# Redesigning an antibody against a DUF2188 protein

The target is a DUF2188 domain-containing protein from Bryobacteraceae, and the sequence used here may represent just one domain.

Target sequence: MVRANAAEVFWDASKSVWVVRIHVGAEAVRRTCKGTGHDADETALRSLAHQTAQDEGYELEDSAVSIQR

The starting antibody Fv: VH: QVQLVQSGAEVKKPGSSVKVSCKASGGIDDHFTISWVRQAPGQGLEWMGWILRGFGLTNYAQKFQGRVIITADESSNTAYMELNSLKSEDTAVYYCAKGREVERNEDVSRTDSAFAIWGQGTMVTVSS VL: DIVLTQTPLSLPVSLGDQASISCRSSQSLDGGYGQSRLHWYLQKPGQSPKLLIYKGSNRNSGVPDRFSGSGSGTDFTLKISRVEAEDLGVYFCSQGRNGDTITFGAGTKLELK

Backbone model:
């Protein structure tokens, strides 16, 4: 399983959704995460990043996750 | 349509530094990877490194480790490549490039390592 | 690092010829995500490279169907069914298997006889 360099979790106000963006070198995966409200806590948002990484086949260190409210 | 526009040509002396800019325009993602690739006159393409815009994470080709610094300014959608301790063999056209974006399904998209968008190139000449 | 070896380095042609360019990788490019991480570019004199084929065989938007890519593993081929004047220039293959590093082949110059 390939290790991701970084993951970002941020709110896309135009679509009213959380977005996870995972970076592996020059490649990236971006997932719109439906069903998680804007007021979700940090634990829930970190879970979105880890779940997205797992679904796409990447290893992701929790220390590489950045959350931008 | 996304475009990458680079700063103008530069003439530099050996031992100095150069900083080339690459401004992204058009409806691009705030968080994307920009790569820098150079080409000496009559030579092939040489990847220098990338930056993950928005996060500041970088990765450099081993050849340039210690001499190249890639940065980004989030407010202006501009990435920069600085090459230090210039030598005559650093004379080249320097390109910025962005990977192709593709939707995989309604919720997921990818940016791959195929460089679909290139800047126009910046000629850097290093001479005495 | 993954080394890409292009052959030939120079390919003289007449307009209307079929052209074939090879790219061989020192390691398999079939990584864990389905398609090969091998891409093809054309660079015309004085211009930036332009993406022709991505992930082995997929034509980029606006690329004529006379261009085709094939191959898997370590051996890849770019074919031009009928060379036109606008196709002249230098062709590069590239790889980004895991996305950690990018490397390019040395280039193949497609030129008139």
């Amino acid at each position: 399983m390939v290790r991701a360099n970084a993951a970002e979790v941020f709110w896309d106000a135009s679509k009213s959704v959380w977005v996870v963006r995972i970076h592996v070198g020059a490649e990236a995966v971006r997932r719109t995460c439906k069903g998680t409200g804007h007021d979700a806590d940090e634990t829930a948002l970190r879970s979105l990043a880890h779940q997205t990484a797992q679904d796409e086949g990447y290893e992701l260190e929790d220390s590489a996750v950045s959350i931008q409210r | 349509q996304v475009q990458l526009v680079q700063s103008g040509a530069e003439v530099k002396k050996p031992g100095s530094s150069v900083k080339v800019s690459c401004k992204a325009s058009g409806g691009i993602d705030d968080h994307f990877t920009i790569s820098w690739v150079r080409q000496a006159p009559g030579q092939g393409l040489e990847w220098m490194g990338w930056i993950l815009r928005g996060f500041g994470l970088t990765n450099y080709a081993q050849k340039f480790q210690g001499r190249v610094i890639i940065t980004a300014d989030e407010s202006s959608n501009t990435a920069y490549m600085e090459l230090n301790s210039l030598k005559s063999e650093d004379t080249a056209v320097y390109y910025c490039a962005k990977g192709r974006e593709v939707e995989r399904n309604e919720d997921v998209s990818r940016t791959d390592s195929a460089f679909a968008i290139w800047g126009q190139g910046t000629m850097v000449t290093v001479s005495s | 690092d993954i080394v890409l070896t292009q052959t030939p380095l120079s390919l003289p042609v007449s307009l209307g010829d079929q052209a074939s360019i090879s790219c061989r990788s020192s390691q398999s490019l079939d990584g864990g995500y389905g398609q090969s991480r091998l891409h093809w570019y054309l660079q015309k004199p004085g211009q930036s490279p332009k993406l022709l084929i991505y992930k082995g065989s997929n034509r980029n938007s606006g690329v004529p169907d006379r261009f085709s890519g094939s191959g898997s593993g370590t051996d890849f081929t770019l074919k031009i069914s009928r060379v036109e004047a606008e196709d002249l220039g230098v062709y590069f293959c590239s790889q980004g298997r895991n996305g950690d590093t990018i490397t390019f082949g040395a280039g193949t110059k497609l030129e008139l006889k």

The site centers on the target's G25–A26 loop and the strands flanking it, with N5 and E8 on another strand and E56 on a helix. Antibody residues are numbered sequentially along each chain. None of these antibodies has been made or assayed, so every structure and binding effect is a prediction. Each candidate is built from and compared with the reference, the best design so far.

1. The first candidate combines heavy-chain L57->I/F115->S with light-chain Y33->R. L57 packs against target N5, F115 grazes A26, and Y33 brushes E56, G57 and Y58. Predicted affinity is lower. I57 still meets N5, and S115 has no steady contact. R33 forms a salt bridge with E56 but also approaches target R31, whose like charge may offset that gain.

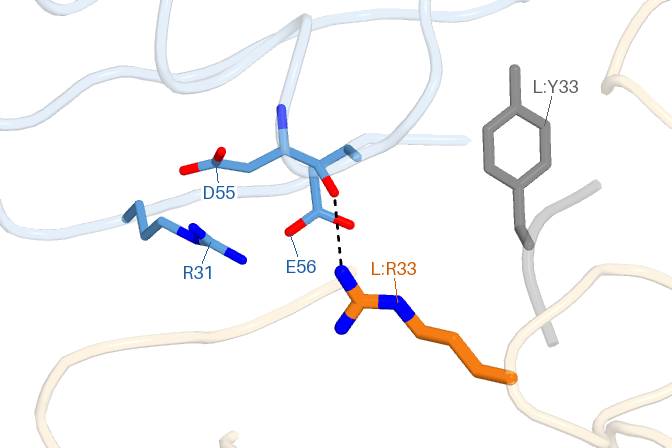
Light-chain Y33->R near target R31, D55 and E56, with the old side chain gray (overlaid on the new pose), the new one orange and the target blue. Only one of the repeated predictions is pictured each time, with dashes for its possible hydrogen bonds; some don't hold up in repeat predictions, and the text doesn't count them.

2. Heavy-chain G54->V joins light-chain G31->D/G99->P. Only G99 holds the target steadily, through a backbone hydrogen bond to A26. This candidate is predicted to bind much more tightly and becomes the reference. P99 keeps that bond and packs against target V2, V24 and E27, while V54 skims E8 and D31 makes no lasting contact. Proline plausibly adds surface and stiffens CDR-L3, though its share of the gain is not isolated.

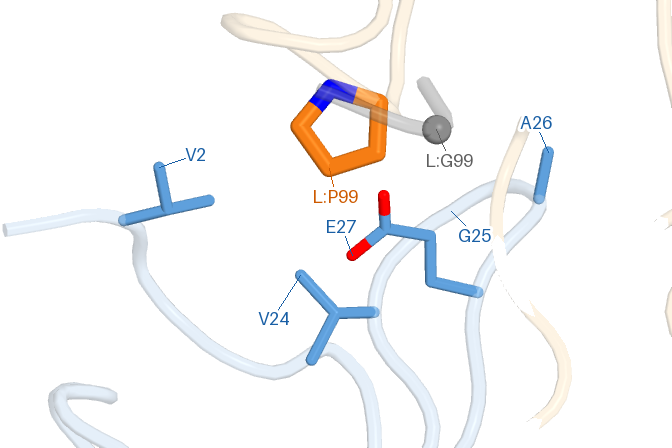
Light-chain G99->P with target V2 and V24 through E27.

3. Next comes heavy-chain L52->V/V54->K/S109->G. L52 rests on target H23, V54 skims E8, and S109 pairs its backbone with that of R30. The set is predicted to be tolerated, with no clear gain, so the reference stays. V52 still reaches H23, and K54 only brushes E8 and Q68. G109 keeps the R30 bond, which needs no side chain.

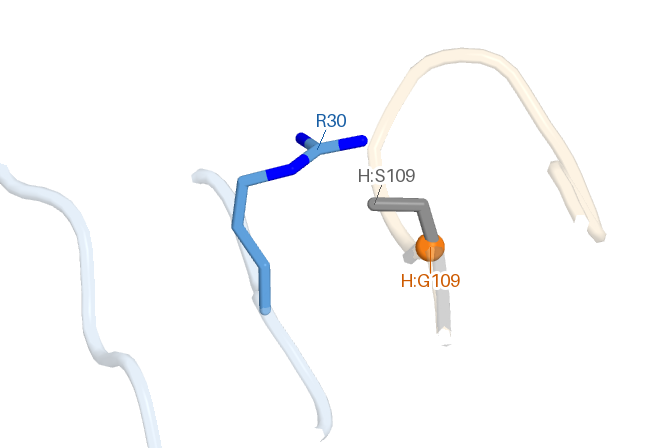
Heavy-chain S109->G beside target R30.

4. Heavy-chain L52->M is paired with light-chain R37->G/R97->S. L52 contacts target H23, R37 forms a salt bridge with E27, and R97 grazes V2. The combination is predicted to be damaging. M52 stays on H23, but G37 and S97 both lose touch with the target. Removing a positive partner from acidic E27 is a likely cost.

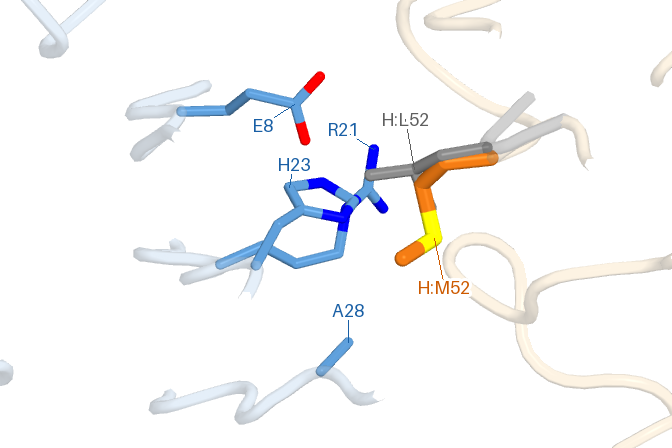
Heavy-chain L52->M near target E8, R21, H23 and A28, with the old binder overlaid on the new pose.

5. This candidate carries heavy-chain E103->P and light-chain Y33->N/P99->G. E103 has no steady contact, Y33 brushes target E56 and G57, and P99 sits against V2, V24 and E27. Predicted affinity is far lower. G99 retains the A26 backbone bond but gives up the packing, and neither P103 nor N33 engages the target. This fits a useful role for P99, although a new proline in CDR-H3 could also hurt.

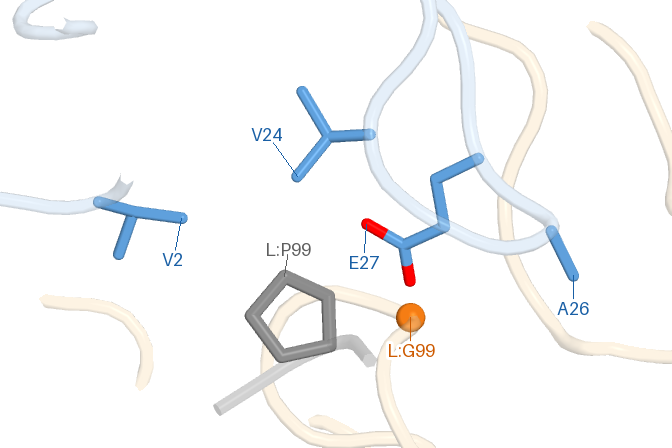
Light-chain P99->G with target V2, V24, A26 and E27.

6. Heavy-chain V108->D/R110->F alters CDR-H3. V108 packs on target R31, while R110 makes salt bridges with E27 and E56, lies against V29 and hydrogen-bonds to Y58. The pair is predicted to be severely damaging. The model cannot place this antibody reliably, so its contacts are unknown. Swapping out a positive charge and adding a negative one probably suits this partly acidic patch poorly.

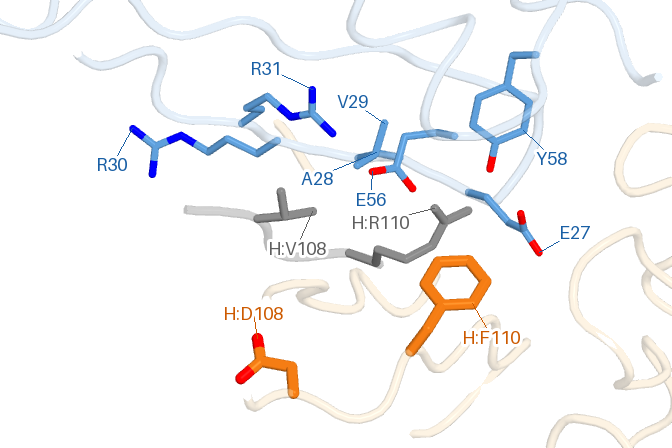
Heavy-chain V108->D/R110->F, overlaid on the earlier design's pose, with target E27 through R31, E56 and Y58.

7. Further along the loop is heavy-chain T111->K/S113->M. T111 pairs its backbone with target A28, and S113 packs against and hydrogen-bonds to E27. The candidate is predicted to bind far more weakly. No trustworthy binding mode emerges. The long side chains may crowd a space where short ones let the backbones meet.

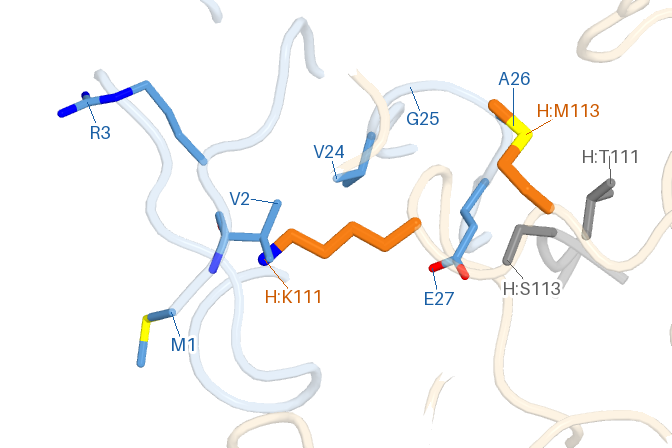
Heavy-chain T111->K/S113->M, overlaid on the earlier design's pose, near target M1 through R3 and V24 through E27.

8. Heavy-chain H31->Q/V108->N changes separate loops. H31 packs against and hydrogen-bonds to target E8 and R21, and V108 leans on R31. Predicted affinity ends up lower. Q31 still packs on R21 and gains a backbone hydrogen bond to H23, but drops histidine's bonds, while N108 only grazes R30 and R31. Valine may suit the hydrocarbon stem of R31 better than polar asparagine does.

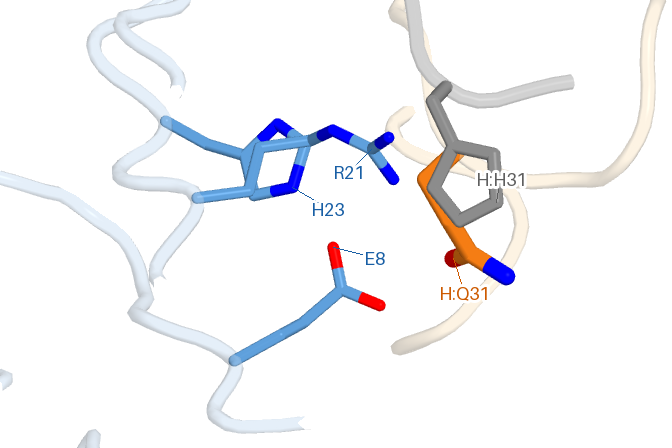
Heavy-chain H31->Q with target E8, R21 and H23.

9. In heavy-chain W50->Y/S113->A, the outgoing tryptophan covers target N5 and G25, and the serine hydrogen-bonds to E27. Predicted affinity is about the same, and the reference is kept. Y50 covers G25 but not N5, and A113 packs on E27 without the bond. A smaller aromatic ring seems adequate, and the serine hydroxyl looks dispensable.

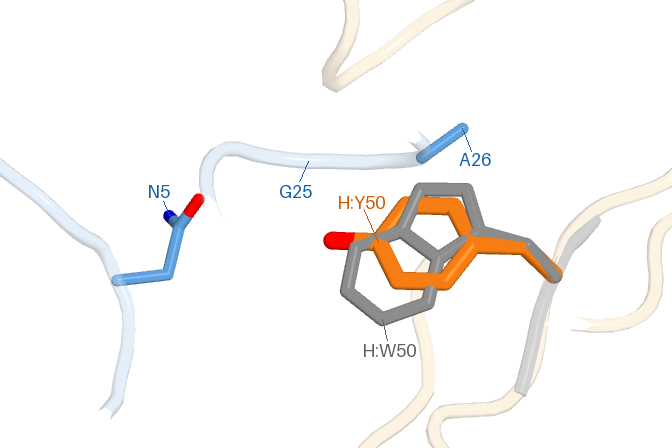
Heavy-chain W50->Y near target N5, G25 and A26, with the old binder overlaid on the new pose.

10. Heavy-chain E106->D accompanies light-chain Y33->K. E106 lightly touches target T32 and K34, as Y33 does E56 and G57. These mutations are predicted to be tolerated, without displacing the reference. D106 remains peripheral, and K33 hydrogen-bonds to the E56 backbone. Meanwhile, heavy-chain R104 loses its bridge to E56, and R110 loses its links to E27 and Y58. The contacts do not explain why this costs so little.

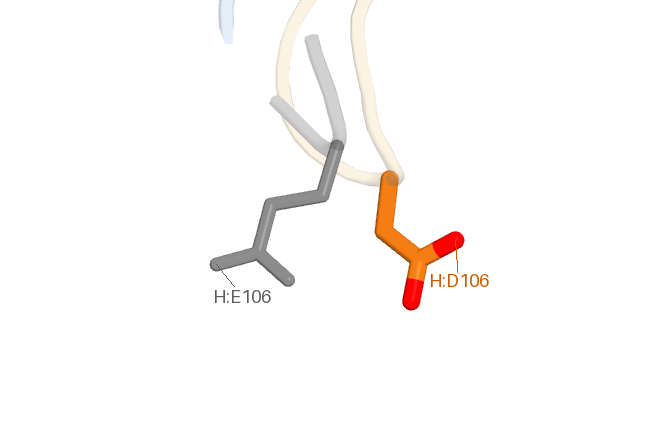
Heavy-chain E106->D, with the old binder overlaid on the new pose and no target residue near enough to draw.

11. Heavy-chain S109->T comes with light-chain D100->Q. S109 bonds to the backbone of target R30, and D100 just reaches N5 and G25. The pair is predicted to be advantageous, making this the new reference. T109 preserves the R30 bond, and Q100 hydrogen-bonds to N5 and the R3 backbone. Glutamine's longer reach and ability to donate hydrogen bonds may help, as may threonine's preference for strand geometry.

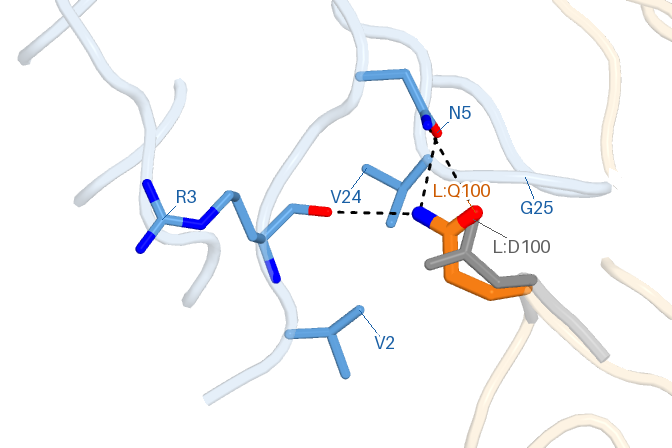
Light-chain D100->Q with target V2, R3, N5, V24 and G25.

12. The mutations here are heavy-chain V54->K/D107->Q. V54 now packs on target E8, and D107 has a backbone bond to T32 and a salt bridge to K34. Predicted affinity is essentially unchanged, so neither is kept. K54 bridges to E8 and hydrogen-bonds to Q68, while Q107 holds T32 but loses K34. The gain and loss may cancel.

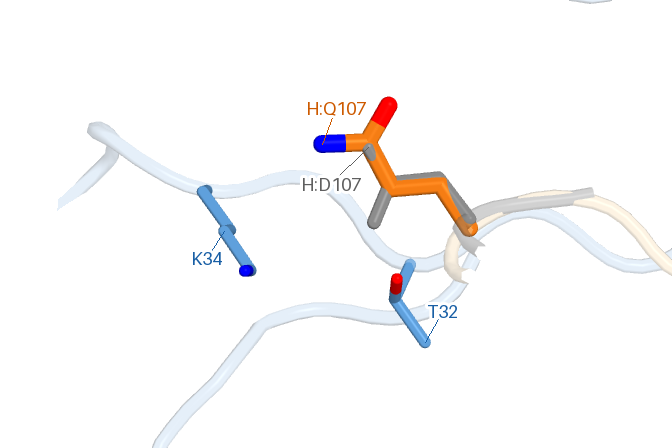
Heavy-chain D107->Q beside target T32 and K34.

13. Heavy-chain D107->Y/V108->Y replaces the aspartate that engages target T32 and K34 and the valine resting on R31. The result is predicted to bind much more weakly. Yet Y107 packs on T32 and K34, Y108 packs on V29, R31 and E56, and both make hydrogen bonds. The K34 salt bridge disappears, as does the one between heavy-chain R104 and target E56. Each was also lost in a tolerated candidate, so strain from the bulky rings may contribute.

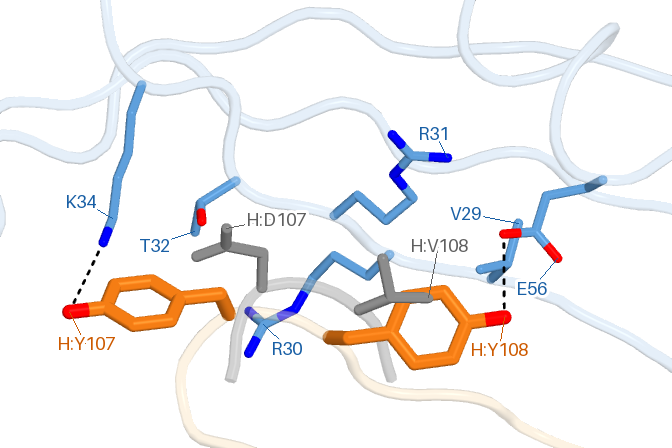
Heavy-chain D107->Y/V108->Y with target V29 through T32, K34 and E56.

14. Heavy-chain R100->L/S113->A changes an arginine with no steady target contact and a serine that packs on E27. Predicted affinity is higher, and the reference now includes both. A113 settles against target A26, while L100 stays out of contact. The contacts do not readily explain the gain, and heavy-chain D112 even approaches like-charged E27. Since A113 also appeared in candidate 9 without a net benefit, L100 may help indirectly by shaping the loop.

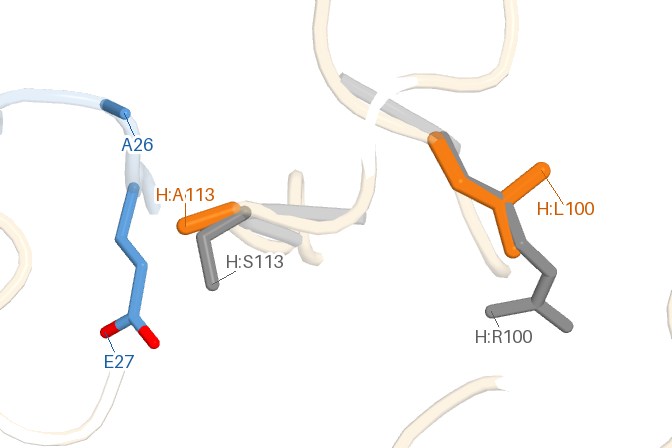
Heavy-chain R100->L/S113->A with target A26 and E27.

15. Heavy-chain L52->Y/R110->Y replaces the leucine on target H23 and the arginine linking E27, V29, E56 and Y58. The change is predicted to be highly damaging. Y52 still meets H23, and Y110 contacts E27 and V29, but the salt bridges and Y58 bond vanish. As in candidate 6, a neutral ring seems a poor substitute for arginine, though Y52 may share the blame.

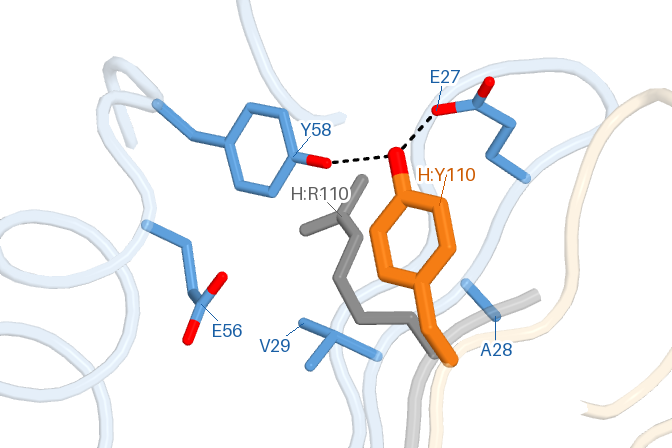
Heavy-chain R110->Y with target E27, A28, V29, E56 and Y58.

Candidate 14 is the best design overall. It carries heavy-chain G54->V/R100->L/S109->T/S113->A and light-chain G31->D/G99->P/D100->Q. Its interface is confidently modelled, and it is predicted to bind far more tightly than the starting antibody.

Final sequence: VH: QVQLVQSGAEVKKPGSSVKVSCKASGGIDDHFTISWVRQAPGQGLEWMGWILRVFGLTNYAQKFQGRVIITADESSNTAYMELNSLKSEDTAVYYCAKGLEVERNEDVTRTDAAFAIWGQGTMVTVSS VL: DIVLTQTPLSLPVSLGDQASISCRSSQSLDDGYGQSRLHWYLQKPGQSPKLLIYKGSNRNSGVPDRFSGSGSGTDFTLKISRVEAEDLGVYFCSQGRNPQTITFGAGTKLELK

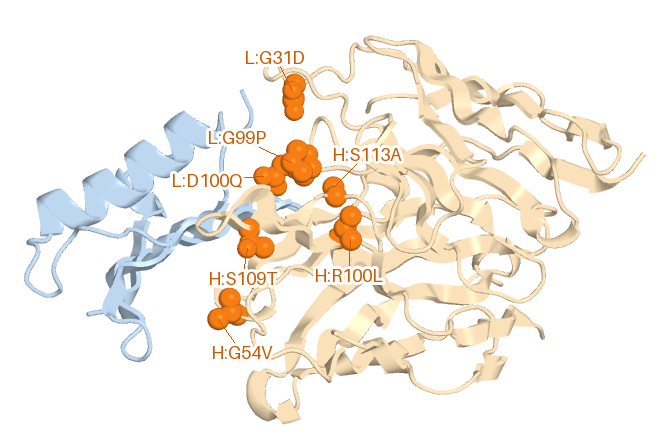
The final complex, with the target pale blue, the antibody pale orange and side chains that differ from the start as orange spheres.

What does this target want? Mutations were always made in groups, so individual preferences are inferences. The predictions favor a CDR-H3 that runs along the target's strand, with heavy-chain positions 107, 109 and 111 bonding to the backbones of T32, R30 and A28. Within that loop they favor valine at 108, short side chains at 111 and 113, and arginine at 110 facing the target's E27 and E56.

Around the target's G25–A26 loop, they favor an aromatic ring at heavy-chain 50, proline at light-chain 99 and arginine at light-chain 37, with light-chain Q100 reaching target R3 and N5. Heavy-chain H31 suits target E8 and R21, and leucine or valine at heavy-chain 52 suits H23. The predictions argue against stripping positive partners from E27 or crowding the paired CDR-H3 strand with large side chains, even when those add contacts.